The binder, an antibody Fv, covers a mostly helical surface of carboxymuconolactone decarboxylase from Burkholderia sp. 8Y, where an arginine-rich stretch lies beside hydrophobic patches. Nothing here is measured: every structure and outcome is a computed prediction.

Target sequence: MFPLDQAFERVKPRFTEQRGYWSDQLQSMVRSSPALFEGYTAFSSTPWRAGTLAPVGKELLYAAIDVSTTHLFEPGVRIHTRNALRYGATPAQILQAVQIISCVGMQSFLMGAPQVRPATK

Starting binder: VH: EVQLVESGGGLVQPGGSLRLSCAASGFTIYFSLMHWVRQAPGKGLEWVARIVPEDGDTRYADSVKGRFTISADTSKNTAYLQMNSLRAEDTAVYYCAREVILKDSGDIDIFYWGQGTLVTVSS VL: DIQMTQSPSSLSASVGDRVTITCRASQDLSLLGVNDVAWYQQKPGKAPKLLIYWADNLESGVPSRFSGSGSGTDFTLTISSLQPEDFATYYCQQIFSVPLTFGQGTKVEIK

This is the structural model for those sequences.
Amino acid sequence: MFPLDQAFERVKPRFTEQRGYWSDQLQSMVRSSPALFEGYTAFSSTPWRAGTLAPVGKELLYAAIDVSTTHLFEPGVRIHTRNALRYGATPAQILQAVQIISCVGMQSFLMGAPQVRPATK
Amino acid sequence: EVQLVESGGGLVQPGGSLRLSCAASGFTIYFSLMHWVRQAPGKGLEWVARIVPEDGDTRYADSVKGRFTISADTSKNTAYLQMNSLRAEDTAVYYCAREVILKDSGDIDIFYWGQGTLVTVSS
Amino acid sequence: DIQMTQSPSSLSASVGDRVTITCRASQDLSLLGVNDVAWYQQKPGKAPKLLIYWADNLESGVPSRFSGSGSGTDFTLTISSLQPEDFATYYCQQIFSVPLTFGQGTKVEIK
């Protein structure tokens, strides 16, 4: 048995137990660095261990971050929107989350506009 | 190996009660959505209920609301359907199904189905 | 509740034929580019088997002769060259919102 095969046998069951899924991206991470993956497993599992924030809330946070102007990560928006629906969010709630993030993007204007106007006016 | 094994089906009189079990192996139900779907003899599929074991959130079809209760016991890795006030139209094969929540674009089946358990409601 | 209207209810076809089954939702099922429709195959006495998810994504292990298309309210399952093992009943399902609803089914029979 090769050392990488032994690493998969050890790390895959642990991550699946703590996070509940597996993917090709995770498979690639293990191939690149099993040690990094072990650290990632411990780090990334913390929010899921206690269940304090409901799964729908977690998915809405992911969708909101991914739709923000600093990310604009469309695949993540699609996945987390779908997951939010599965966990019980309504389409209206998801669109409201998107609207809120759009308002945060408006901060560029709110911060920038005072810098352009004449002094004391 | 992912498996879902339904049990608890049988013959029951109208107005009676029955409790179905869905024992899962090869994965933890905690991170899944667990569903019950039924199929009356010779008829199509009808979704019945779903639970999110992680937070206990439950949803029901209007046809069963108030009569059926879905629950989960993560320590036994088992989902349940408590069926009360049974009617003849509840006669069906009841399937347990696991919905996998995709965290990225992997090759995972979205729904895994058990083999079903027959519930017959008749005098 | 979202109604899923599937057409036809049944069809007869020969091996090698191209088969098309349609499913119409009573409301728009797209949200931010997501079309939450699944297609299932069911053989007598067996549990349903997933073929297509998100309207057009082929499930792992499903032959490439199966394909899905559509968006919004109109969805289609296509079998490009029908094989003997494809004679079954097919269901669409919306997974957009609860209650999760199925089409009434399409029985594909050998001619």
């Amino acid at each position: 048995m090769f050392p990488l095969d032994q690493a998969f046998e050890r790390v895959k069951p642990r991550f699946t137990e703590q996070r509940g899924y597996w993917s090709d991206q995770l498979q690639s991470m293990v191939r690149s660095s099993p040690a990094l993956f072990e650290g990632y497993t411990a780090f990334s599992s913390t929010p899921w261990r206690a269940g304090t924030l409901a799964p729908v809330g977690k998915e809405l946070l992911y969708a909101a971050i991914d739709v923000s102007t600093t990310h604009l990560f469309e695949p993540g928006v699609r996945i987390h929107t779908r997951n939010a629906l599965r966990y019980g969010a309504t389409p209206a709630q998801i669109l409201q989350a998107v609207q809120i993030i759009s308002c945060v993007g408006m901060q560029s204007f709110l911060m920038g506009a005072p810098q352009v106007r004449p002094a004391t006016k | 190996e992912v498996q879902l094994v339904e049990s608890g089906g049988g013959l029951v009189q109208p107005g009676g009660s029955l409790r179905l079990s869905c024992a899962a192996s090869g994965f933890t139900i905690y991170f899944s959505l667990m569903h019950w779907v039924r199929q009356a003899p010779g008829k199509g599929l009808e979704w019945v209920a779903r639970i999110v074991p992680e937070d206990g959130d439950t949803r029901y079809a209007d046809s069963v609301k108030g009569r059926f209760t879905i629950s989960a016991d993560t320590s036994k890795n088992t989902a349940y359907l408590q069926m009360n006030s049974l009617r003849a139209e509840d006669t069906a094969v009841y399937y347990c199904a696991r919905e996998v929540i995709l965290k990225d674009s992997g090759d995972i089946d979205i729904f895994y189905w058990g083999q079903g358990t027959l519930v017959t409601v008749s005098s | 509740d979202i109604q899923m209207t599937q057409s036809p209810s049944s069809l007869s076809a020969s091996v090698g034929d191209r088969v098309t089954i349609t499913c119409r939702a009573s409301q728009d099922l797209s949200l931010l580019g997501v079309n939450d429709v699944a297609w299932y195959q069911q053989k007598p006495g067996k549990a349903p088997k997933l073929l297509i998810y998100w309207a057009d994504n082929l499930e792992s292990g499903v032959p490439s002769r199966f394909s899905g298309s559509g968006s919004g309210t109109d969805f289609t399952l296509t079998i490009s060259s029908l094989q003997p093992e494809d004679f079954a009943t097919y269901y669409c399902q919306q997974i957009f919102s609860v209650p999760l609803t199925f089409g009434q089914g399409t029985k594909v029979e050998i001619k």

Numbering runs sequentially along each chain, without an antibody scheme. Binder residues are marked VH or VL, and unmarked residues belong to the target.

At the start, VH E99 forms a salt bridge with R86, and VL D36 pairs with both R82 and R86. VL L31 rests against T81, L85, P91, I94 and L95, while VH F31 covers Q18, R19, G20 and W48. Each mutant is built from and compared with the baseline, the best design so far.

## Mutant 1

Could VH L102Y with VL G33D, D36Q and W54D boost affinity?

Prediction: No, binding likely stays level. VH Y102 trades a backbone hydrogen bond to N83 for one to E59 and packing against Y21, E59 and H80. The salt bridges to R82 and R86 pass from VL position 36 to VL D54, while VL D33 makes no lasting contact. Relocating the negative charge may help keep things even. The baseline stays.

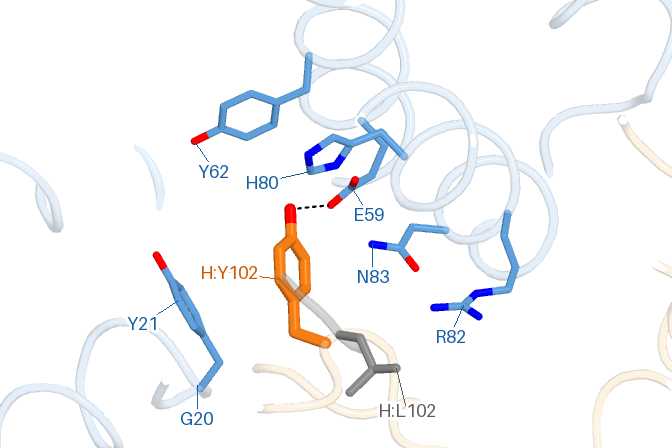
VH L102Y near Y21, E59, H80 and N83, with the old side chain gray, the new one orange and target residues blue. Here and below, any dashes link polar atoms that lie close in one sampled model; only those that persist from model to model count as bonds in the text.

## Mutant 2

Gain, loss or no change from VH R50Y with VL L32G and G33S?

Prediction: Loss. In the baseline, VH R50 hydrogen-bonds to the R86 backbone and VL L32 lies against V77 and T81, packing that glycine cannot supply. The mutant cannot be placed reliably on the target, so the cause is uncertain.

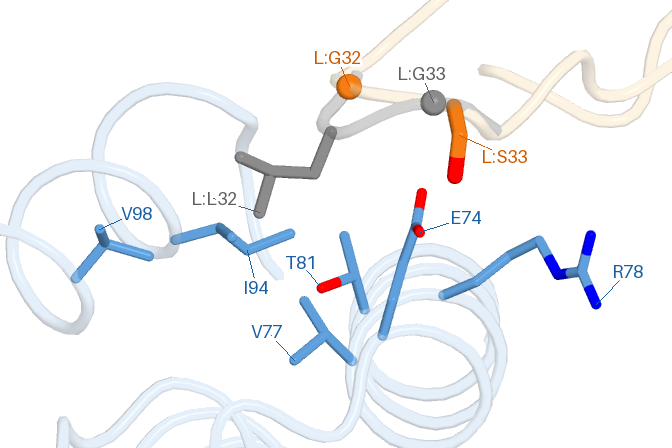
VL L32G and G33S near V77, R78 and T81.

## Mutant 3

With VH R50N and E54L plus VL D36V and W54Q, is binding tightened or loosened?

Prediction: Greatly loosened, by the look of it. The replacements remove the acids that pair with K58, R82 and R86, the tryptophan against R82, and the arginine that reaches the R86 backbone. No trustworthy pose emerges, but losing so many partners together is a plausible cause.

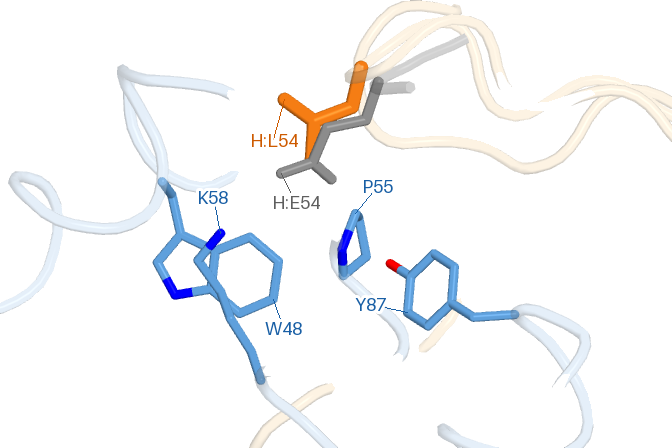
VH E54L near P55 and K58.

## Mutant 4

Is the mutant with VH L33T, D55I and K103R plus VL I95W worse at binding than the baseline?

Prediction: Yes, worse. VH L33 and VL I95 originally both touch R86, VH D55 meets P55, and VH K103 pairs with E59. A bulky tryptophan might crowd R86, although the new arrangement is too uncertain to tell.

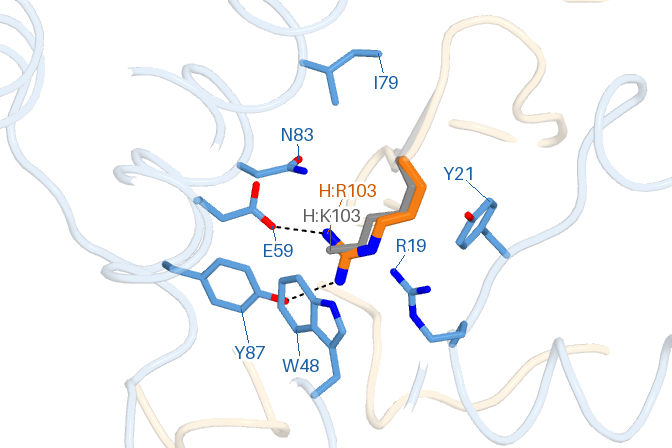
VH K103R near Y21 and E59.

## Mutant 5

Compared with the baseline, do VH L33D, R50S and K103L improve binding?

Prediction: No, binding declines sharply. A charge replaces the leucine against R86 and Y87, serine probably falls short of the R86 backbone, and VH L103 cannot form a salt bridge with E59. Without a dependable pose, the blame cannot be divided.

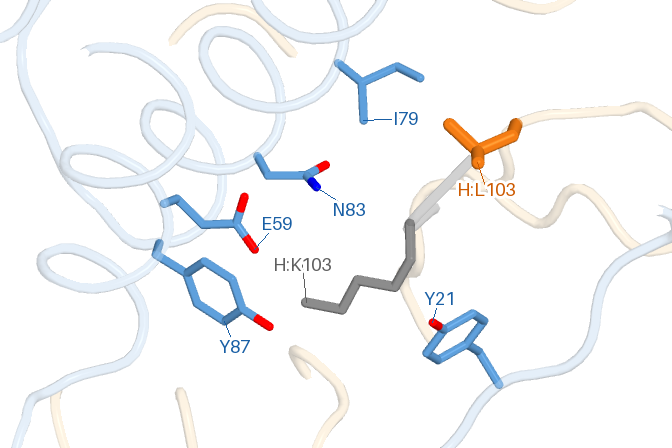
VH K103L near Y21 and E59, with the mutant laid onto the baseline's pose.

## Mutant 6

Which bin fits VH D104G: stronger binder, weaker binder or no change?

Prediction: No change. The aspartate's hydrogen bond to S23 disappears, and glycine only grazes I79. Since this replacement comes alone, that bond appears to be worth little. The baseline keeps the aspartate.

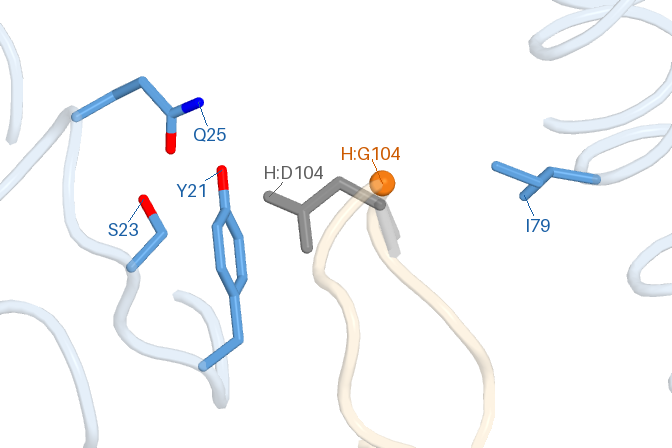
VH D104G near S23, Q25 and I79.

## Mutant 7

Could VL D36Q alone boost affinity?

Prediction: No, binding likely stays level. Neutral glutamine gives up the salt bridges to R82 and R86 and leans on L85. Meanwhile, R82 gains a salt bridge from VH E99 and a backbone hydrogen bond from VH V100, which may compensate. The replacement is not kept.

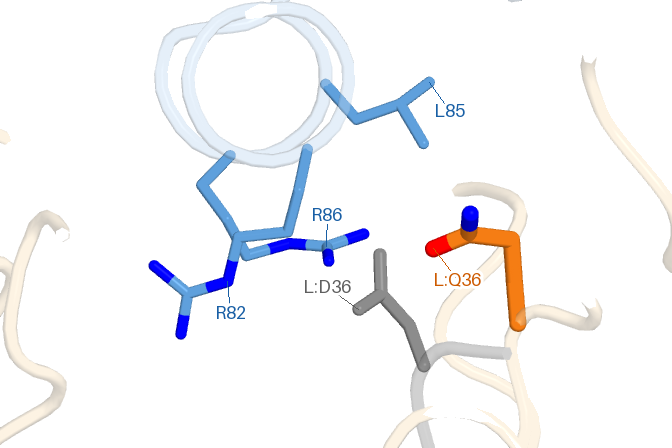
VL D36Q near R82, L85 and R86.

## Mutant 8

Gain, loss or no change from VH L33A, E99A and D104G with VL G33L?

Prediction: A large loss. The alanines shorten two side chains that hold R86, removing hydrophobic surface and a charge partner. Because VH D104G is neutral alone, suspicion falls on the other three replacements, but there is no reliable complex to check.

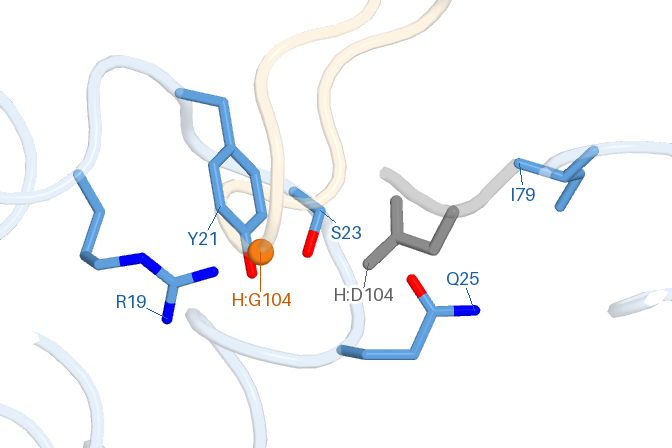
VH D104G near S23 and I79, with the mutant superimposed on the baseline's pose.

## Mutant 9

With VH F31Y, D55E and R59I plus VL F96D, is binding tightened or loosened?

Prediction: Much loosened, it seems. VL F96 normally covers L85 and P91, a nonpolar patch where aspartate would be costly to bury. That is only one candidate, since the VH replacements alter residues beside W48, P55 and G88, and the mutant's placement is unresolved.

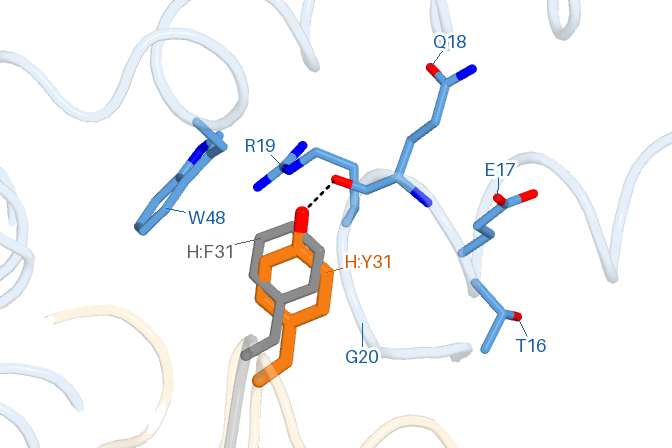
VH F31Y near Q18, R19, G20 and W48.

## Mutant 10

Is the mutant with VH R50H, E54D and D104S worse at binding than the baseline?

Prediction: Yes, worse. Each shorter side chain drops a polar contact. VH H50 loses the hydrogen bond to the R86 backbone, VH D54 keeps P55 but loses the K58 salt bridge, and VH S104 loses the bond to S23. Mutant 6 suggests the last matters least.

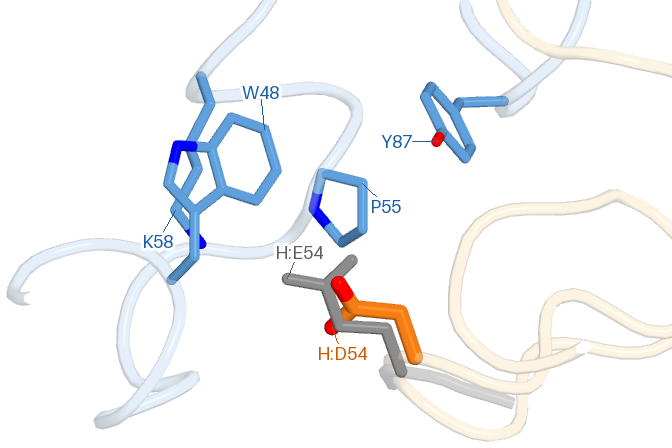
VH E54D near P55 and K58.

## Mutant 11

Compared with the baseline, does VH F31W improve binding?

Prediction: Yes, binding improves. Tryptophan keeps the packing against Q18, R19, G20 and W48 and adds a hydrogen bond to the E17 backbone. Its indole offers a broader face and an NH donor that phenylalanine lacks, and either may account for the gain. This mutant becomes the baseline.

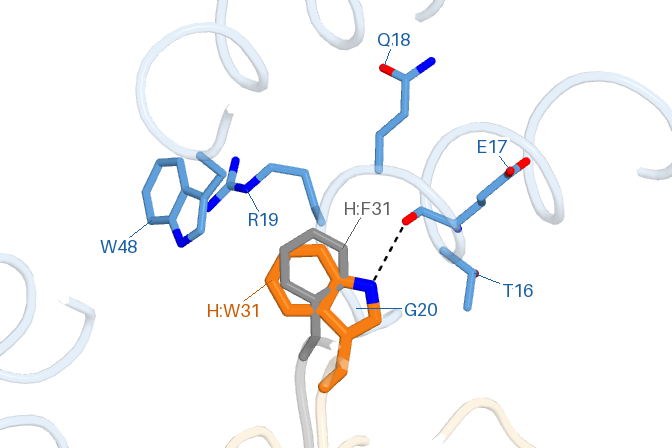
VH F31W near E17, Q18, R19, G20 and W48.

## Mutant 12

Where does VH L102P belong: stronger binder, weaker binder or no change?

Prediction: No change. In the current baseline, VH L102 only brushes N83. Proline makes a backbone hydrogen bond there, while VH K103 bonds to Y87 and VL W54 reaches I79. These added contacts do not explain the level result, and the baseline stands.

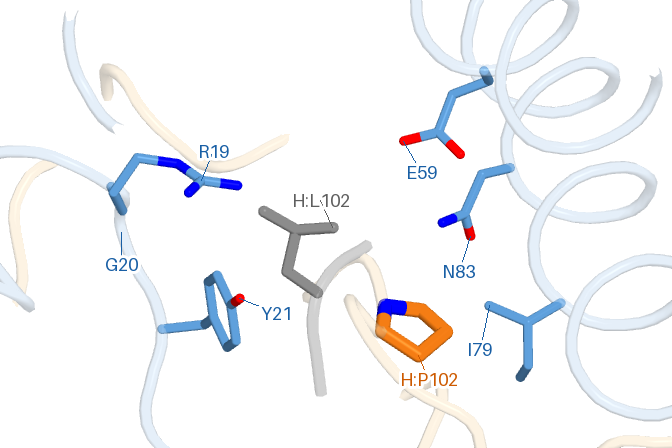
VH L102P near Y21, I79 and N83.

## Mutant 13

Could VH T28N and K103H with VL D36Y boost affinity?

Prediction: Yes, they likely boost binding. In this baseline, VH K103 has no stable contact and VL D36 merely rests against R82. VH H103 now packs against Y21, and VL Y36 spans R82 and L85. VH position 28 stays out of steady contact.

VH V100 and L102 also gain contacts with R82, although a few others lapse, including the bond from VH W31 to E17. The two rings may fit these surfaces better than the charged side chains, but neither is tested alone. All three replacements carry forward.

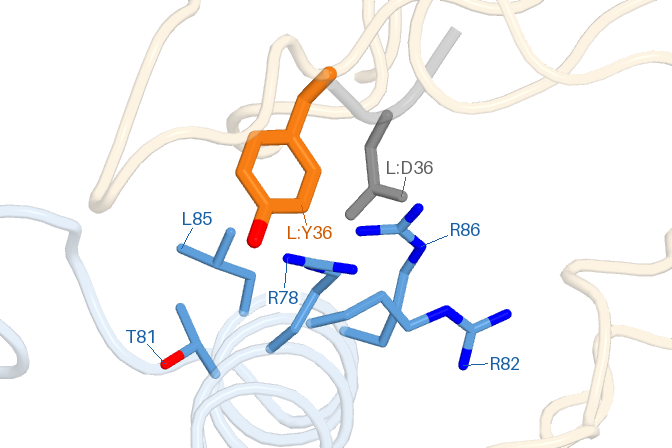
VL D36Y near R82, L85 and R86.

## Mutant 14

Gain, loss or no change from VL L32M, V34Y and I95T?

Prediction: No change. VL M32 keeps target V98 and exchanges L95 for V77 and T81. VL Y34 retains R78 and adds a hydrogen bond to E74, while VL T95 preserves the packing and backbone bond with R86. These positions seem tolerant, and the baseline is unchanged.

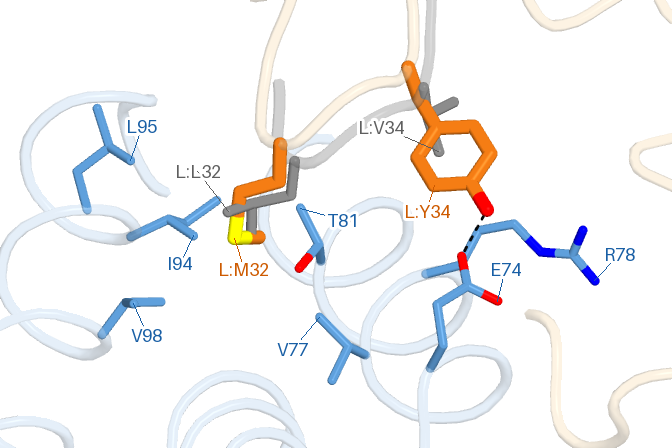
VL L32M and V34Y near target E74, V77, R78, T81 and V98.

## Mutant 15

With VH W31Y, E54Q and V100T, is binding tightened or loosened?

Prediction: Greatly loosened, by the look of it. VH Y31 hydrogen-bonds to the backbones of E17 and Q18 but loses W48. VH Q54 still meets P55, and VH T100 keeps the backbone bond to R82. The lost W48 packing is a plausible cause, though removing a charge or making the valine site polar could also contribute.

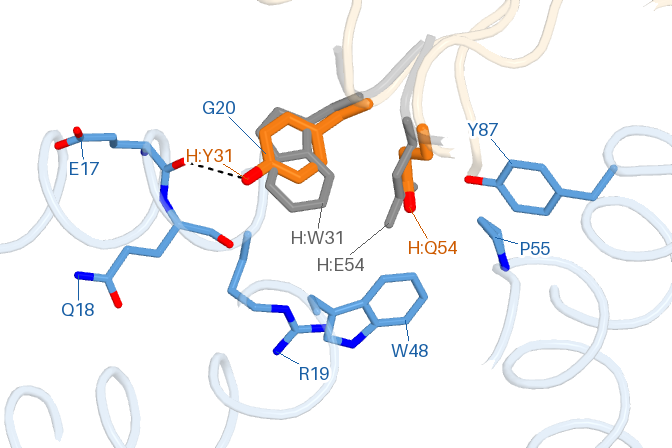
VH W31Y and E54Q near E17, Q18, W48 and P55.

## Mutant 16

Is the mutant with VH D104S plus VL I95E, F96L and P99A worse at binding than the baseline?

Prediction: No, it is better. VL L96 touches both L85 and P91, where the baseline's phenylalanine reaches only P91. VL E95 keeps the backbone bond to R86, with no salt bridge and without the former packing. VL S97 gains a backbone bond to R86, VL V98 meets G88, and VH W31 regains E17.

VH S104 only skims the target, like the aspartate before it, and VL position 99 still has no lasting contact. Removing the proline may let CDR-L3 settle closer, but the credit belongs to the set. All four replacements enter the baseline.

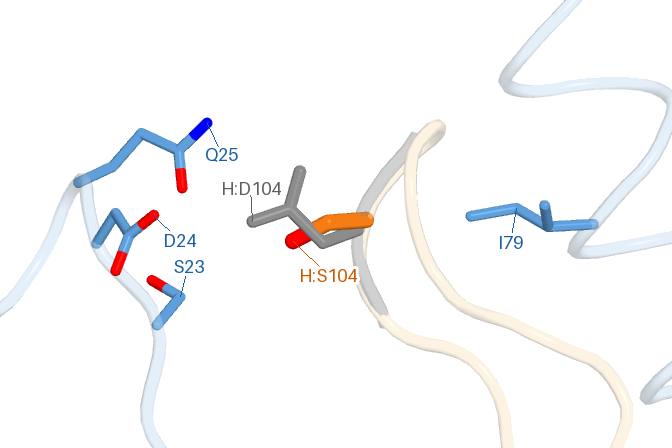
VH D104S near S23, Q25 and I79.

## Mutant 17

Compared with the baseline, do VH I101G and D109R with VL E95S and L96K improve binding?

Prediction: No, binding declines steeply. Glycine removes the side chain lying against N83 and Y87, VH R109 turns an acidic partner of R82 into a like charge, and VL K96 brings a charge to L85 and P91. Lost packing and repulsion are reasonable inferences, though no credible pose confirms them.

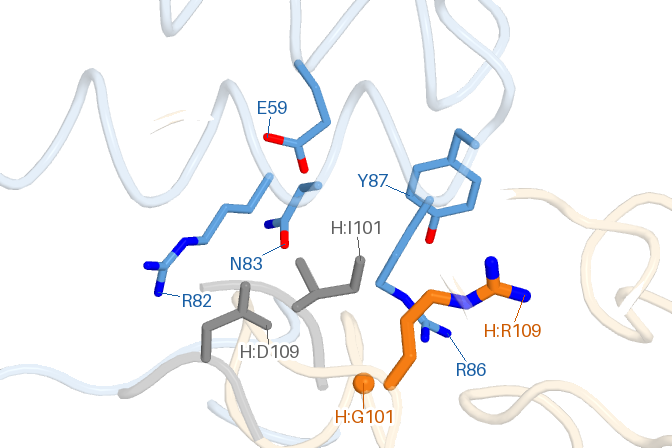
VH I101G and D109R near R82, N83, R86 and Y87.

## What the target wants

Mutant 16 is the overall best, predicted to bind far better than the start and modelled with a confident interface. It carries VH T28N, F31W, K103H and D104S, and VL D36Y, I95E, F96L and P99A.

Final binder: VH: EVQLVESGGGLVQPGGSLRLSCAASGFNIYWSLMHWVRQAPGKGLEWVARIVPEDGDTRYADSVKGRFTISADTSKNTAYLQMNSLRAEDTAVYYCAREVILHSSGDIDIFYWGQGTLVTVSS VL: DIQMTQSPSSLSASVGDRVTITCRASQDLSLLGVNYVAWYQQKPGKAPKLLIYWADNLESGVPSRFSGSGSGTDFTLTISSLQPEDFATYYCQQELSVALTFGQGTKVEIK

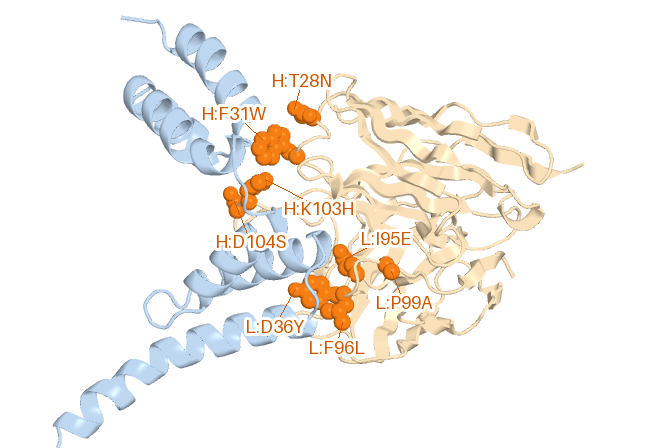
The final complex, with the target pale blue, the binder pale orange and side chains that differ from the start as orange spheres.

The predictions favor a binder that surrounds R82 and R86. Acids at VH 99 and 109 supply salt bridges, VH 100 and VL 95 and 97 supply backbone hydrogen bonds, and VH L33, VL Y36 and VL W54 supply packing. Around this center, the favored design has aliphatic side chains at VL 31 and 96 for L85 and P91, isoleucine at VH 101 for N83 and Y87, and histidine at VH 103 for Y21. Tryptophan at VH 31, spanning E17 to G20 and W48, is the only replacement predicted to help on its own.

VH 102 and 104 tolerate some change, and VL 36 need not be acidic. The predictions disfavor mutants that strip partners from the arginines, add positive charge near them, put a charge at VL 96 or tyrosine at VH 31, or replace VH L33, R50, E54, D55 or I101. These warnings all come from combined replacements, so they mark risks without establishing individual causes.